# Shaping a nanobody to a surface of helices and loops

How should a binder meet a surface where charged side chains, small hydrophobic groups and exposed backbone lie side by side? Each invites different chemistry, and one residue may face several at once. That is the problem posed by our target, a putative modified peptide from Xanthomonadaceae.

Target sequence: MSSPSHAPLPTDIADRLLELLSTDDAFRQVFQKNPTAALSELGYEPARIQLESQDGPPGQGSAFYCMTSQQLASKEEIIQARKELAGHLAATGNHHVVFCFEAGKIASRVSRK

Starting nanobody: EVQLVESGGGLVQPGGSLRLSCAASGRTSNIHEMGWFRQAPGKGRELVASIFSRTGNTYYPDSVEGRFTISRDNAKRMVYLQMNSLRAEDTAVYYCAAGVLTEDGGLKRYWGQGTQVTVSS

In silico complex, binder last:
């Protein structure tokens, strides 16, 4: 079962994630392929543990499945939504999988509640 | 297709030091992370150090932190494990591993053949 909202990102990890997603093409490619691998690269220990113990591609059972996308939102879209995204990533109690990084969908998905 | 070759294992006394080397060859441009695992007789394999290719960020479990250091040579795709203050419980076969992100987003691991480290007086 996917439960990504039960382990919210620390504020410093969320800020670093959003900075790299809005500036760094190579990091964006890693993130779209595997959010767990990208978060591990940032030093986020829960992502590192998941990555080291499981080899499979990201799927509905993955702890960070809600961060996957078919098309990763552009740097501009992430910049424009950065404050809302930071709040969403750090918030507790997000039980619904919302795919908050899908291109064209950030505003509608992170403004729920 | 990544090939990994370890070297540097051996017999050492408690408190001693040893440096392991791992050479990666083949399609190394997609390596996301490299690391060292160890397996003692009758036990599961455990991670003892890792390093991410893009950032150089490292990780160590508590059992080796402060004693083991992973490092790399950027030009040669070499990874090293410096092991200091060795203890009998560090006796194990040490494996180099490389994690490669696949196009479907999975992580495929490649393993070396292992090198024996024995800590005994």
């Amino acid at each position: 079962m996917s439960s990504p909202s039960h382990a919210p990102l620390p504020t410093d990890i969320a800020d670093r994630l959003l900075e790299l997603l809005s500036t760094d093409d190579a990091f964006r490619q890693v993130f779209q392929k595997n959010p767990t691998a990208a978060l591990s690269e940032l030093g986020y220990e829960p992502a590192r543990i998941q990555l080291e113990s499981q080899d499979g591609p990201p799927g509905q059972g993955s702890a960070f499945y809600c961060m996957t996308s078919q098309q990763l939102a552009s740097k501009e879209e992430i910049i424009q939504a950065r404050k809302e995204l930071a709040g969403h990533l750090a918030a507790t109690g997000n039980h619904h999988v919302v795919f908050c990084f899908e291109a064209g969908k950030i505003a509608s998905r992170v403004s729920r509640k | 297709e990544v090939q990994l070759v370890e070297s540097g294992g051996g017999l050492v006394q408690p408190g001693g030091s040893l440096r392991l080397s791992c050479a990666a060859s083949g399609r190394t441009s997609n390596i996301h992370e490299m690391g060292w695992f160890r397996q003692a007789p009758g036990k599961g394999r455990e991670l003892v150090a890792s390093i991410f290719s893009r950032t150089g960020n490292t990780y160590y479990p508590d059992s080796v932190e402060g004693r083991f250091t992973i490092s790399r040579d950027n030009a040669k795709r070499m990874v090293y494990l410096q092991m200091n203050s060795l203890r009998a419980e560090d006796t194990a076969v040490y494996y180099c591993a490389a994690g490669v992100l696949t196009e479907d987003g999975g992580l495929k691991r490649y393993w070396g053949q292992g090198t024996q480290v024995t800590v005994s007086s």

Residues are numbered sequentially along each chain, without an antibody numbering scheme. Every structure and binding change here is a computer prediction, not a laboratory observation.

## CDR2 and CDR3 at the interface

Would swapping the starting design for the F52D, Y59W variant improve predicted binding? No, it is a setback. In the binder's CDR2, F52 rests against target S40 and E41, while Y59 lies on target R48 and hydrogen-bonds to it. The variant cannot be placed reliably. Aspartate beside E41 could bring repulsion as well as lost packing, but the two mutations are not separated.

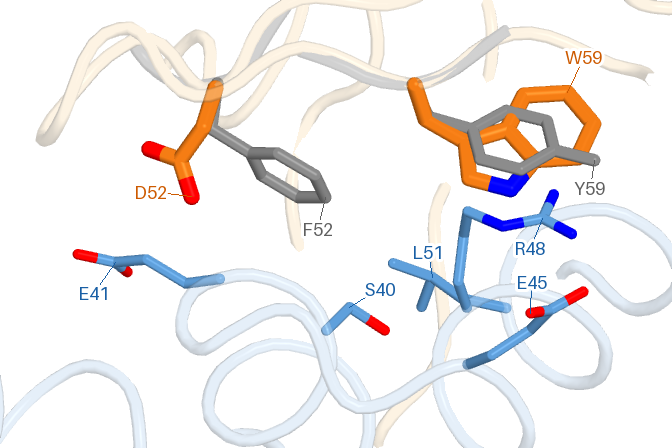
F52D and Y59W overlaid on the earlier pose near S40, E41 and R48, with old side chains gray, new ones orange and target residues blue. Here and below, any dashes link polar atoms that lie close in one sampled model; some don't hold up in repeat predictions, and the text doesn't count them.

Is the L101Y variant predicted to bind more strongly than the starting design? No, more weakly. Binder L101, in CDR3, packs against target N34, and tyrosine leaves the binding pose uncertain. A rigid ring may fit this spot poorly.

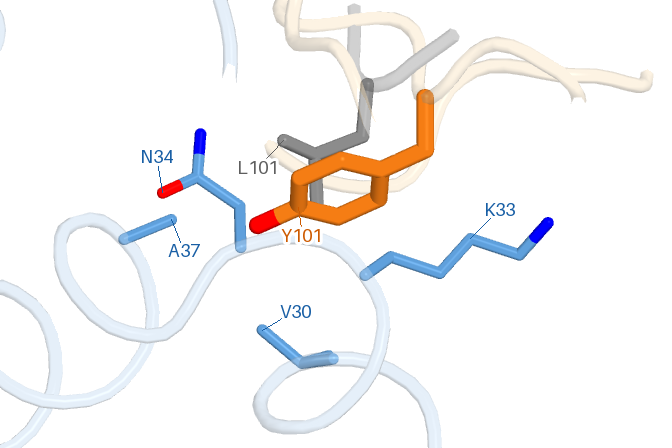
L101Y with target V30, K33, N34 and A37.

Is T102D expected to enhance affinity, harm it or be neutral? It looks neutral. Binder T102 only grazes target K33. An aspartate might pair with that lysine, but the variant has no dependable pose in which to check, and no benefit appears.

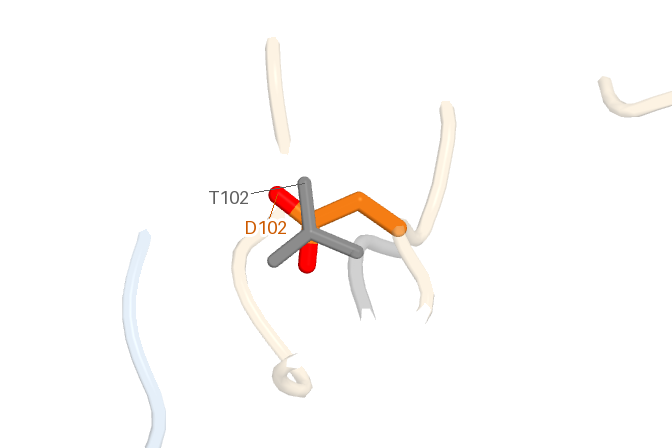
T102D, with no target residue close enough to draw.

What does Y59F do to predicted recognition of the target? Recognition looks essentially the same. Removing the binder's hydroxyl ends the hydrogen bond to target R48, but the ring still lies against R48 and now meets E45. The ring seems to matter more than the bond.

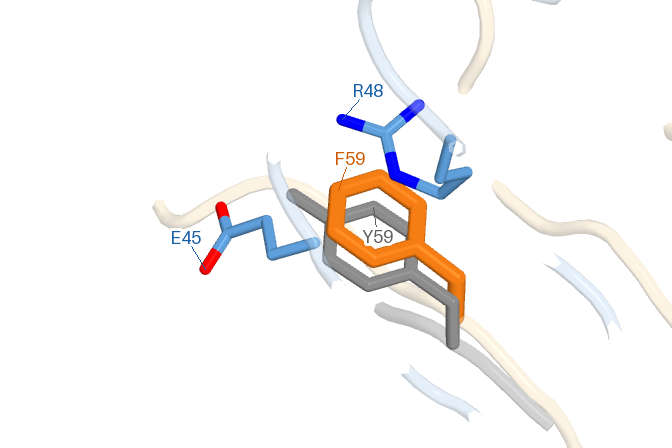
Y59F with target E45 and R48.

What binding outcome should we expect from G105I? Binding is likely impaired relative to the starting design. Binder G105 hydrogen-bonds through its backbone to target N34, and with isoleucine no clear pose emerges. Glycine allows close approach and unusual backbone angles, either of which a branched side chain could prevent.

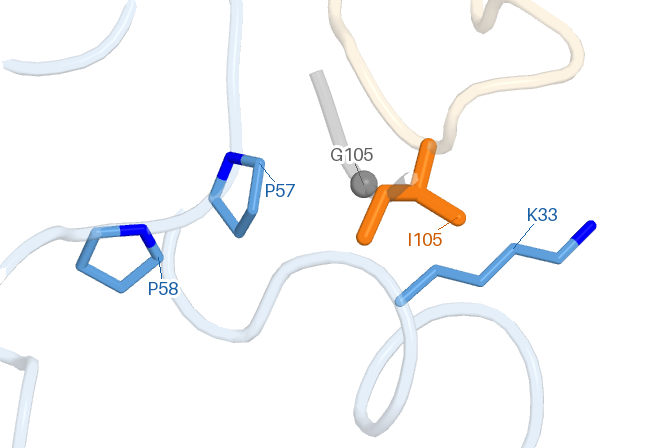
G105I with target K33, P57 and P58.

Is the L101F variant a predicted improvement? No, it is a step backward. As with tyrosine, the binder leucine's contact with target N34 gives way to an uncertain pose. Phenylalanine has no hydroxyl, so the ring itself is the likelier problem.

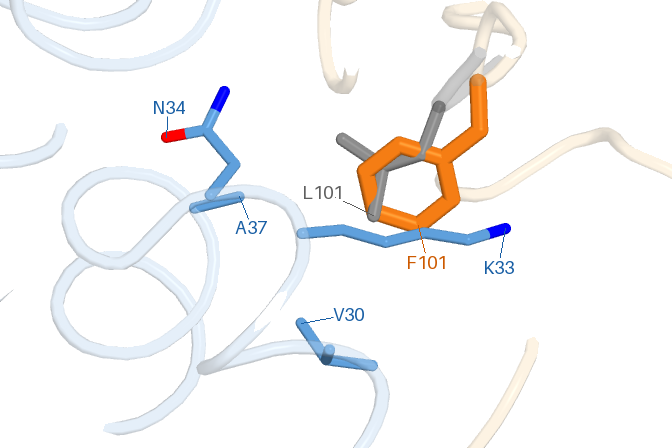
L101F with target V30, K33, N34 and A37.

Would adopting F52N, L101W and L107N together improve predicted binding? No, this is a setback. The binder trades away F52 on target S40 and E41, L101 on N34, and L107, which packs on L51 and forms a backbone-to-backbone hydrogen bond with D55. The complex is too uncertain to inspect, and no single mutation can be blamed.

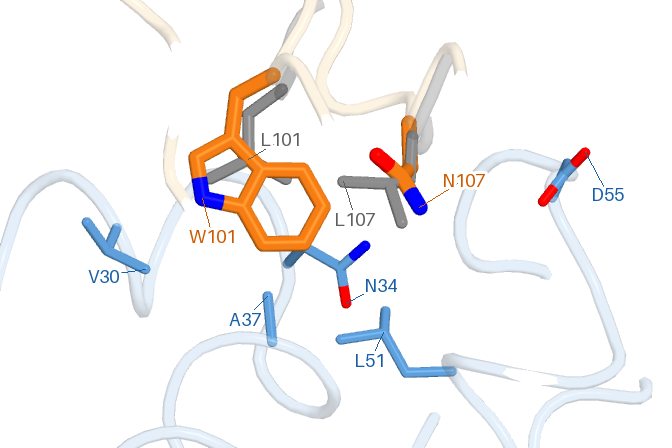
L101W and L107N overlaid on the earlier pose, with target V30, N34, A37, L51 and D55.

Is the Y59D variant a stronger binder in the model? No, it is weaker. Aspartate might seem a natural partner for target R48, yet no convincing pose replaces the binder tyrosine's packing and hydrogen bond. A short acid probably cannot substitute for a flat ring, and target E45 nearby may repel it.

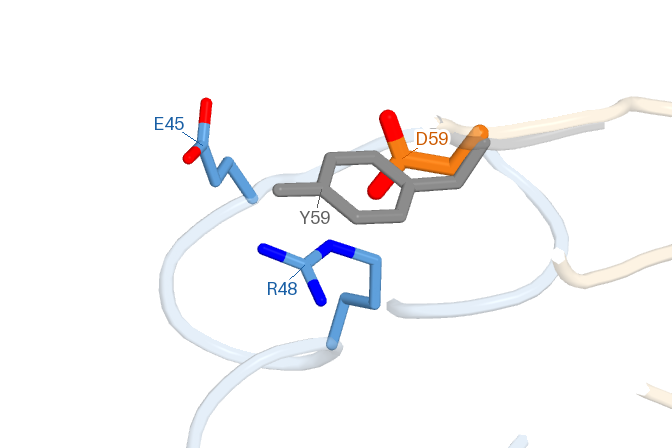
Y59D overlaid on the earlier pose, with target E45 and R48.

## CDR3 beside the target's loops

Is the predicted effect of G106T on affinity enhancing, neutral or detrimental? It is enhancing. Binder G106 only brushes the target loop at D55, G56 and P57, whereas threonine packs against G56. That added contact may outweigh the loss of a hydrogen bond from binder R109 to the backbone of target L51. This variant becomes the best design so far.

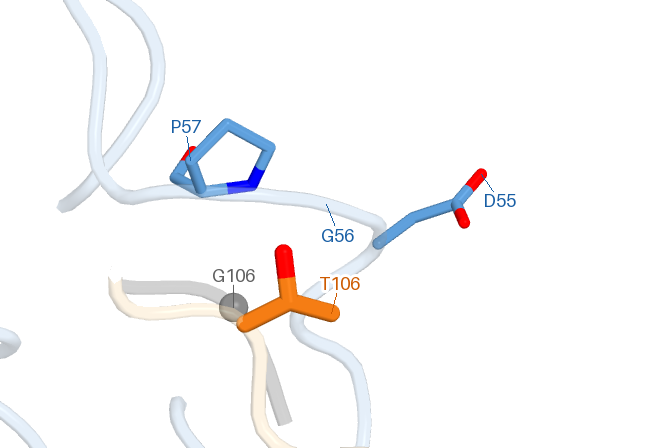
G106T with target D55, G56 and P57.

How do E33I, Y59W and D104G together affect modelled recognition? Recognition improves, and all three are carried forward. Binder W59 keeps the packing on target R48 without tyrosine's hydrogen bond. Binder position 33 goes from skimming target L51 to no steady contact, while 104 still only skims K33 and P57.

Elsewhere, binder T106 now packs on target D55, and L107 and R109 regain their hydrogen bonds to the backbones of D55 and L51, respectively. Shedding two acids may help against this acid-rich site, especially as binder E33 starts out near target E52, but no mutation can be credited alone.

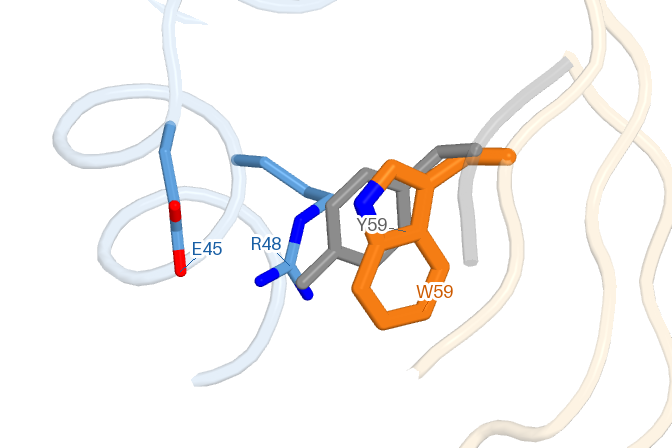
Y59W with target E45 and R48.

What binding outcome should we expect from G105R with L107I? Binding is likely to be severely impaired. Both mutations alter binder residues whose backbones hydrogen-bond to the target, G105 to N34 and L107 to D55, and L107 also packs on L51. The variant has no trustworthy pose. Arginine's bulk or isoleucine's branching could each disturb the loop.

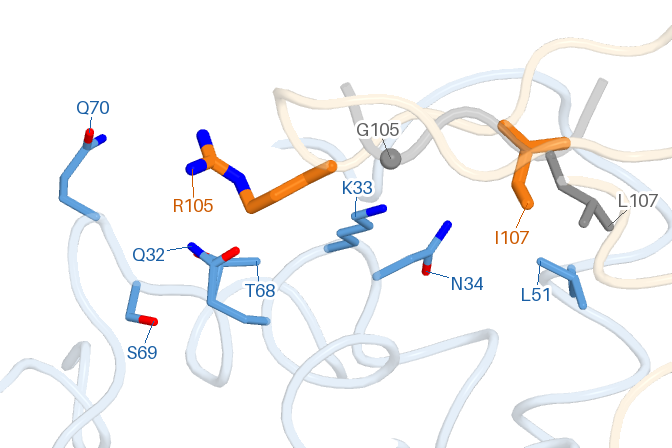
G105R and L107I with nearby target residues, including K33, N34 and L51.

## The helical face and its edges

Is the R54I variant a predicted improvement over the best design so far? Yes, it is, and it is kept. Binder R54 forms salt bridges with target D24 and E41 and touches F27. Isoleucine gives up the bridges but packs against A26, F27, V30 and E41, and its backbone hydrogen-bonds to E41.

Binder H32 also gains packing on target E41, and binder T55 gains hydrogen bonds to it. Exposed salt bridges compete with water, so covering the hydrophobic patch and letting CDR2 settle around E41 may be worth more.

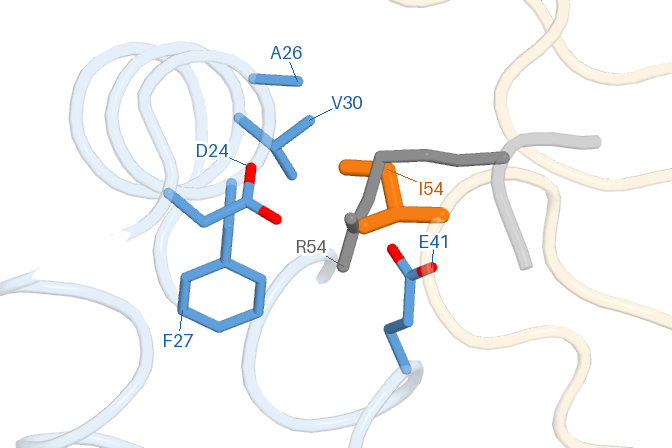
R54I with target D24, A26, F27, V30 and E41.

Would swapping in the L101V variant improve predicted binding? No, it is a lateral change, and leucine stays. By now binder L101 packs on target V30 and A37. Valine meets K33 instead, and binder T55 loses its hydrogen bond to the backbone of target E41. A smaller aliphatic group appears tolerable where rings are not.

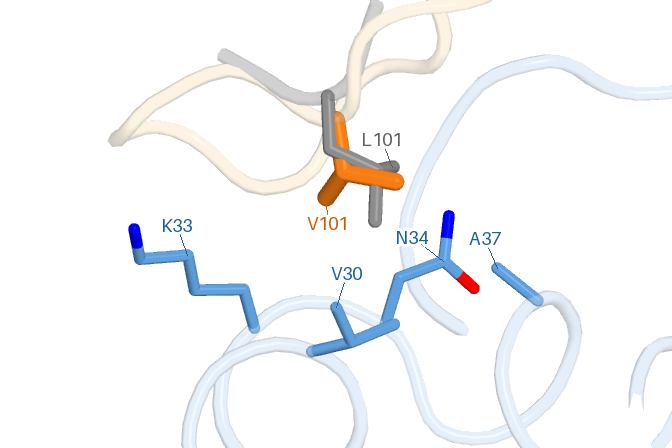
L101V with target V30, K33, N34 and A37.

Is the L107W variant predicted to be a stronger binder? No, it is much weaker. Binder L107 combines packing on target L51 with its backbone bond to D55, and tryptophan yields no reliable pose. The large ring may not fit while that bond holds the loop close.

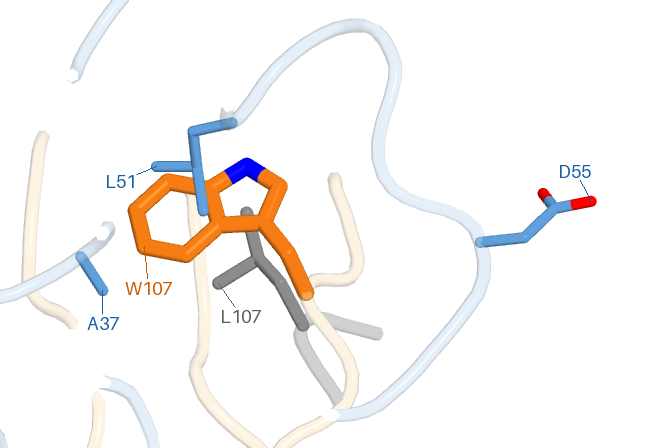
L107W with target A37, L51 and D55.

How should we classify the predicted effect of I54R with G105L on affinity? It is strongly detrimental. The binder gives up the isoleucine covering target A26, F27 and V30, and the glycine bonded to N34, leaving the pose unresolved. Both probably contribute, since arginine has already fared worse than isoleucine at 54, and adding bulk at 105 has hurt on its own.

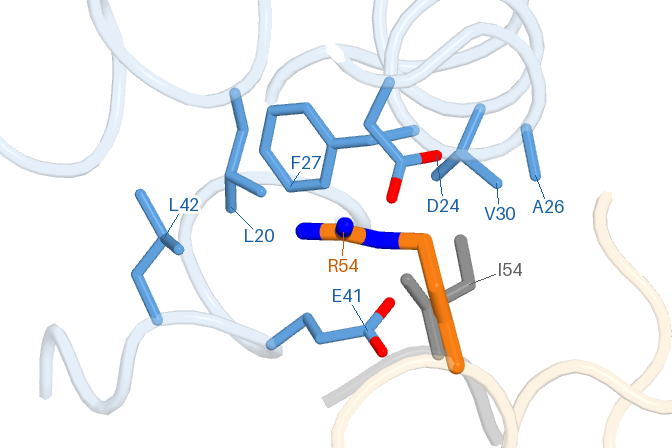
I54R overlaid on the earlier pose, with target residues including D24, A26, F27, V30 and E41.

What happens to predicted recognition with F52N and N57I? Recognition suffers badly. Binder F52 packs on target S40 and E41, and binder N57 hydrogen-bonds to the backbone of E41. The variant cannot be positioned with confidence. Asparagine offers less packing surface and isoleucine's side chain cannot hydrogen-bond, so either change could loosen CDR2.

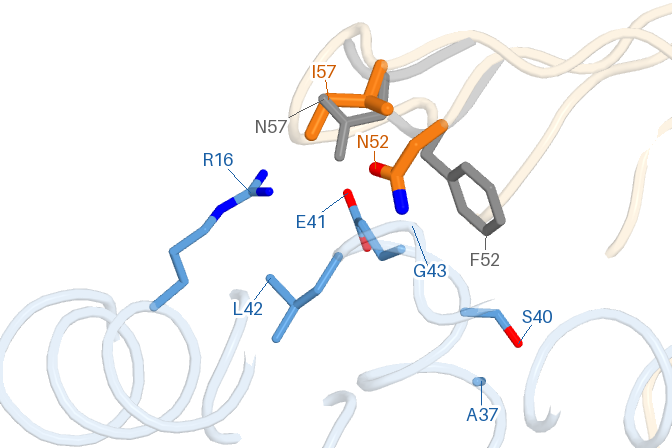
F52N and N57I overlaid on the earlier pose, with target residues including S40, E41 and G43.

What binding outcome should we expect from H32F with W59H? Binding is likely improved, and both mutations are kept. In the binder's CDR1, F32 meets the same target residues as histidine, namely V30, A37 and E41, while binder H59 still lies on target R48. The unchanged contacts do not explain the gain. Phenylalanine may suit the nonpolar valine and alanine better, but it is not tested alone.

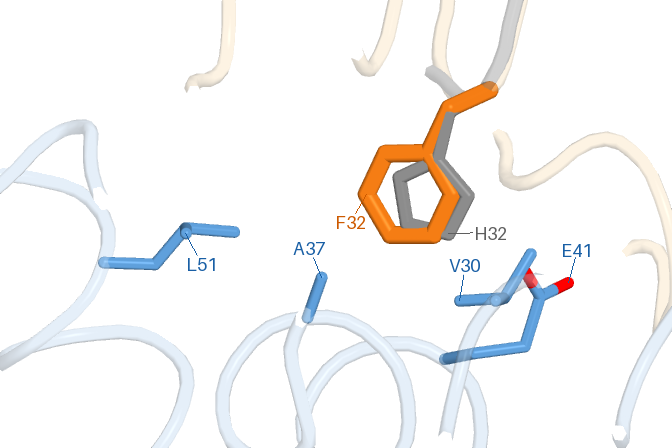
H32F with target V30, A37, E41 and L51.

Is the L101E variant an improvement for predicted binding? No, it is a long step backward. Binder L101 covers target V30 and A37, and glutamate leaves no credible pose. Burying a charge against these nonpolar groups is probably costly, even with target K33 nearby.

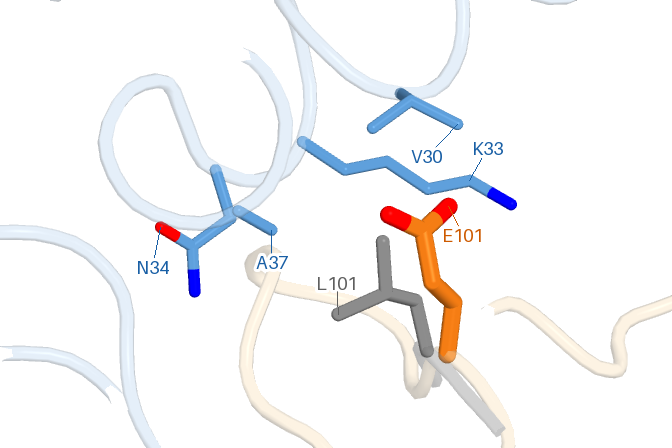
L101E overlaid on the earlier pose, with target V30, K33, N34 and A37.

## What this target asks of a binder

The best design overall carries H32F, E33I, R54I, Y59H, D104G and G106T. It is predicted to bind far better than the starting nanobody, although its modelled interface is only moderately certain.

Final sequence: EVQLVESGGGLVQPGGSLRLSCAASGRTSNIFIMGWFRQAPGKGRELVASIFSITGNTHYPDSVEGRFTISRDNAKRMVYLQMNSLRAEDTAVYYCAAGVLTEGGTLKRYWGQGTQVTVSS

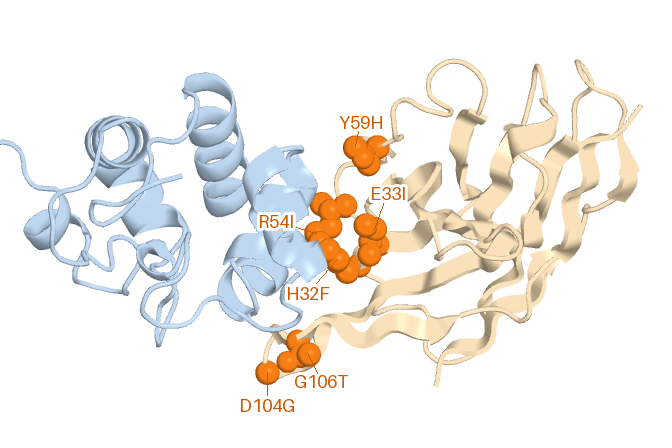
The whole final complex, with the target pale blue, the binder pale orange and side chains that differ from the start as orange spheres.

The predictions favor nonpolar cover for target A26, F27, V30 and A37, supplied by binder F32, I54 and L101. Position 54 does better with isoleucine than with a salt-bridging arginine, and 101 suits leucine or valine. Target E41 is a hub, with binder F52 packing against it and I54, T55 and N57 forming hydrogen bonds, many through backbone atoms. Facing target R48, binder position 59 accommodates several aromatic rings and appears not to need a hydroxyl.

In CDR3, the predictions favor glycine at 105 for the backbone bond to target N34, threonine at 106 against the loop around D55, and leucine at 107 beside L51. Binder R109 completes this edge with a salt bridge to D55.

They argue against rings or glutamate at binder position 101, aspartate at 59, bulk at 105 and tryptophan at 107. Replacing F52 or N57 also looks risky, though those changes appear only in combinations. Here, a fitting shape and intact backbone hydrogen bonds seem a better guide than pairing opposite charges.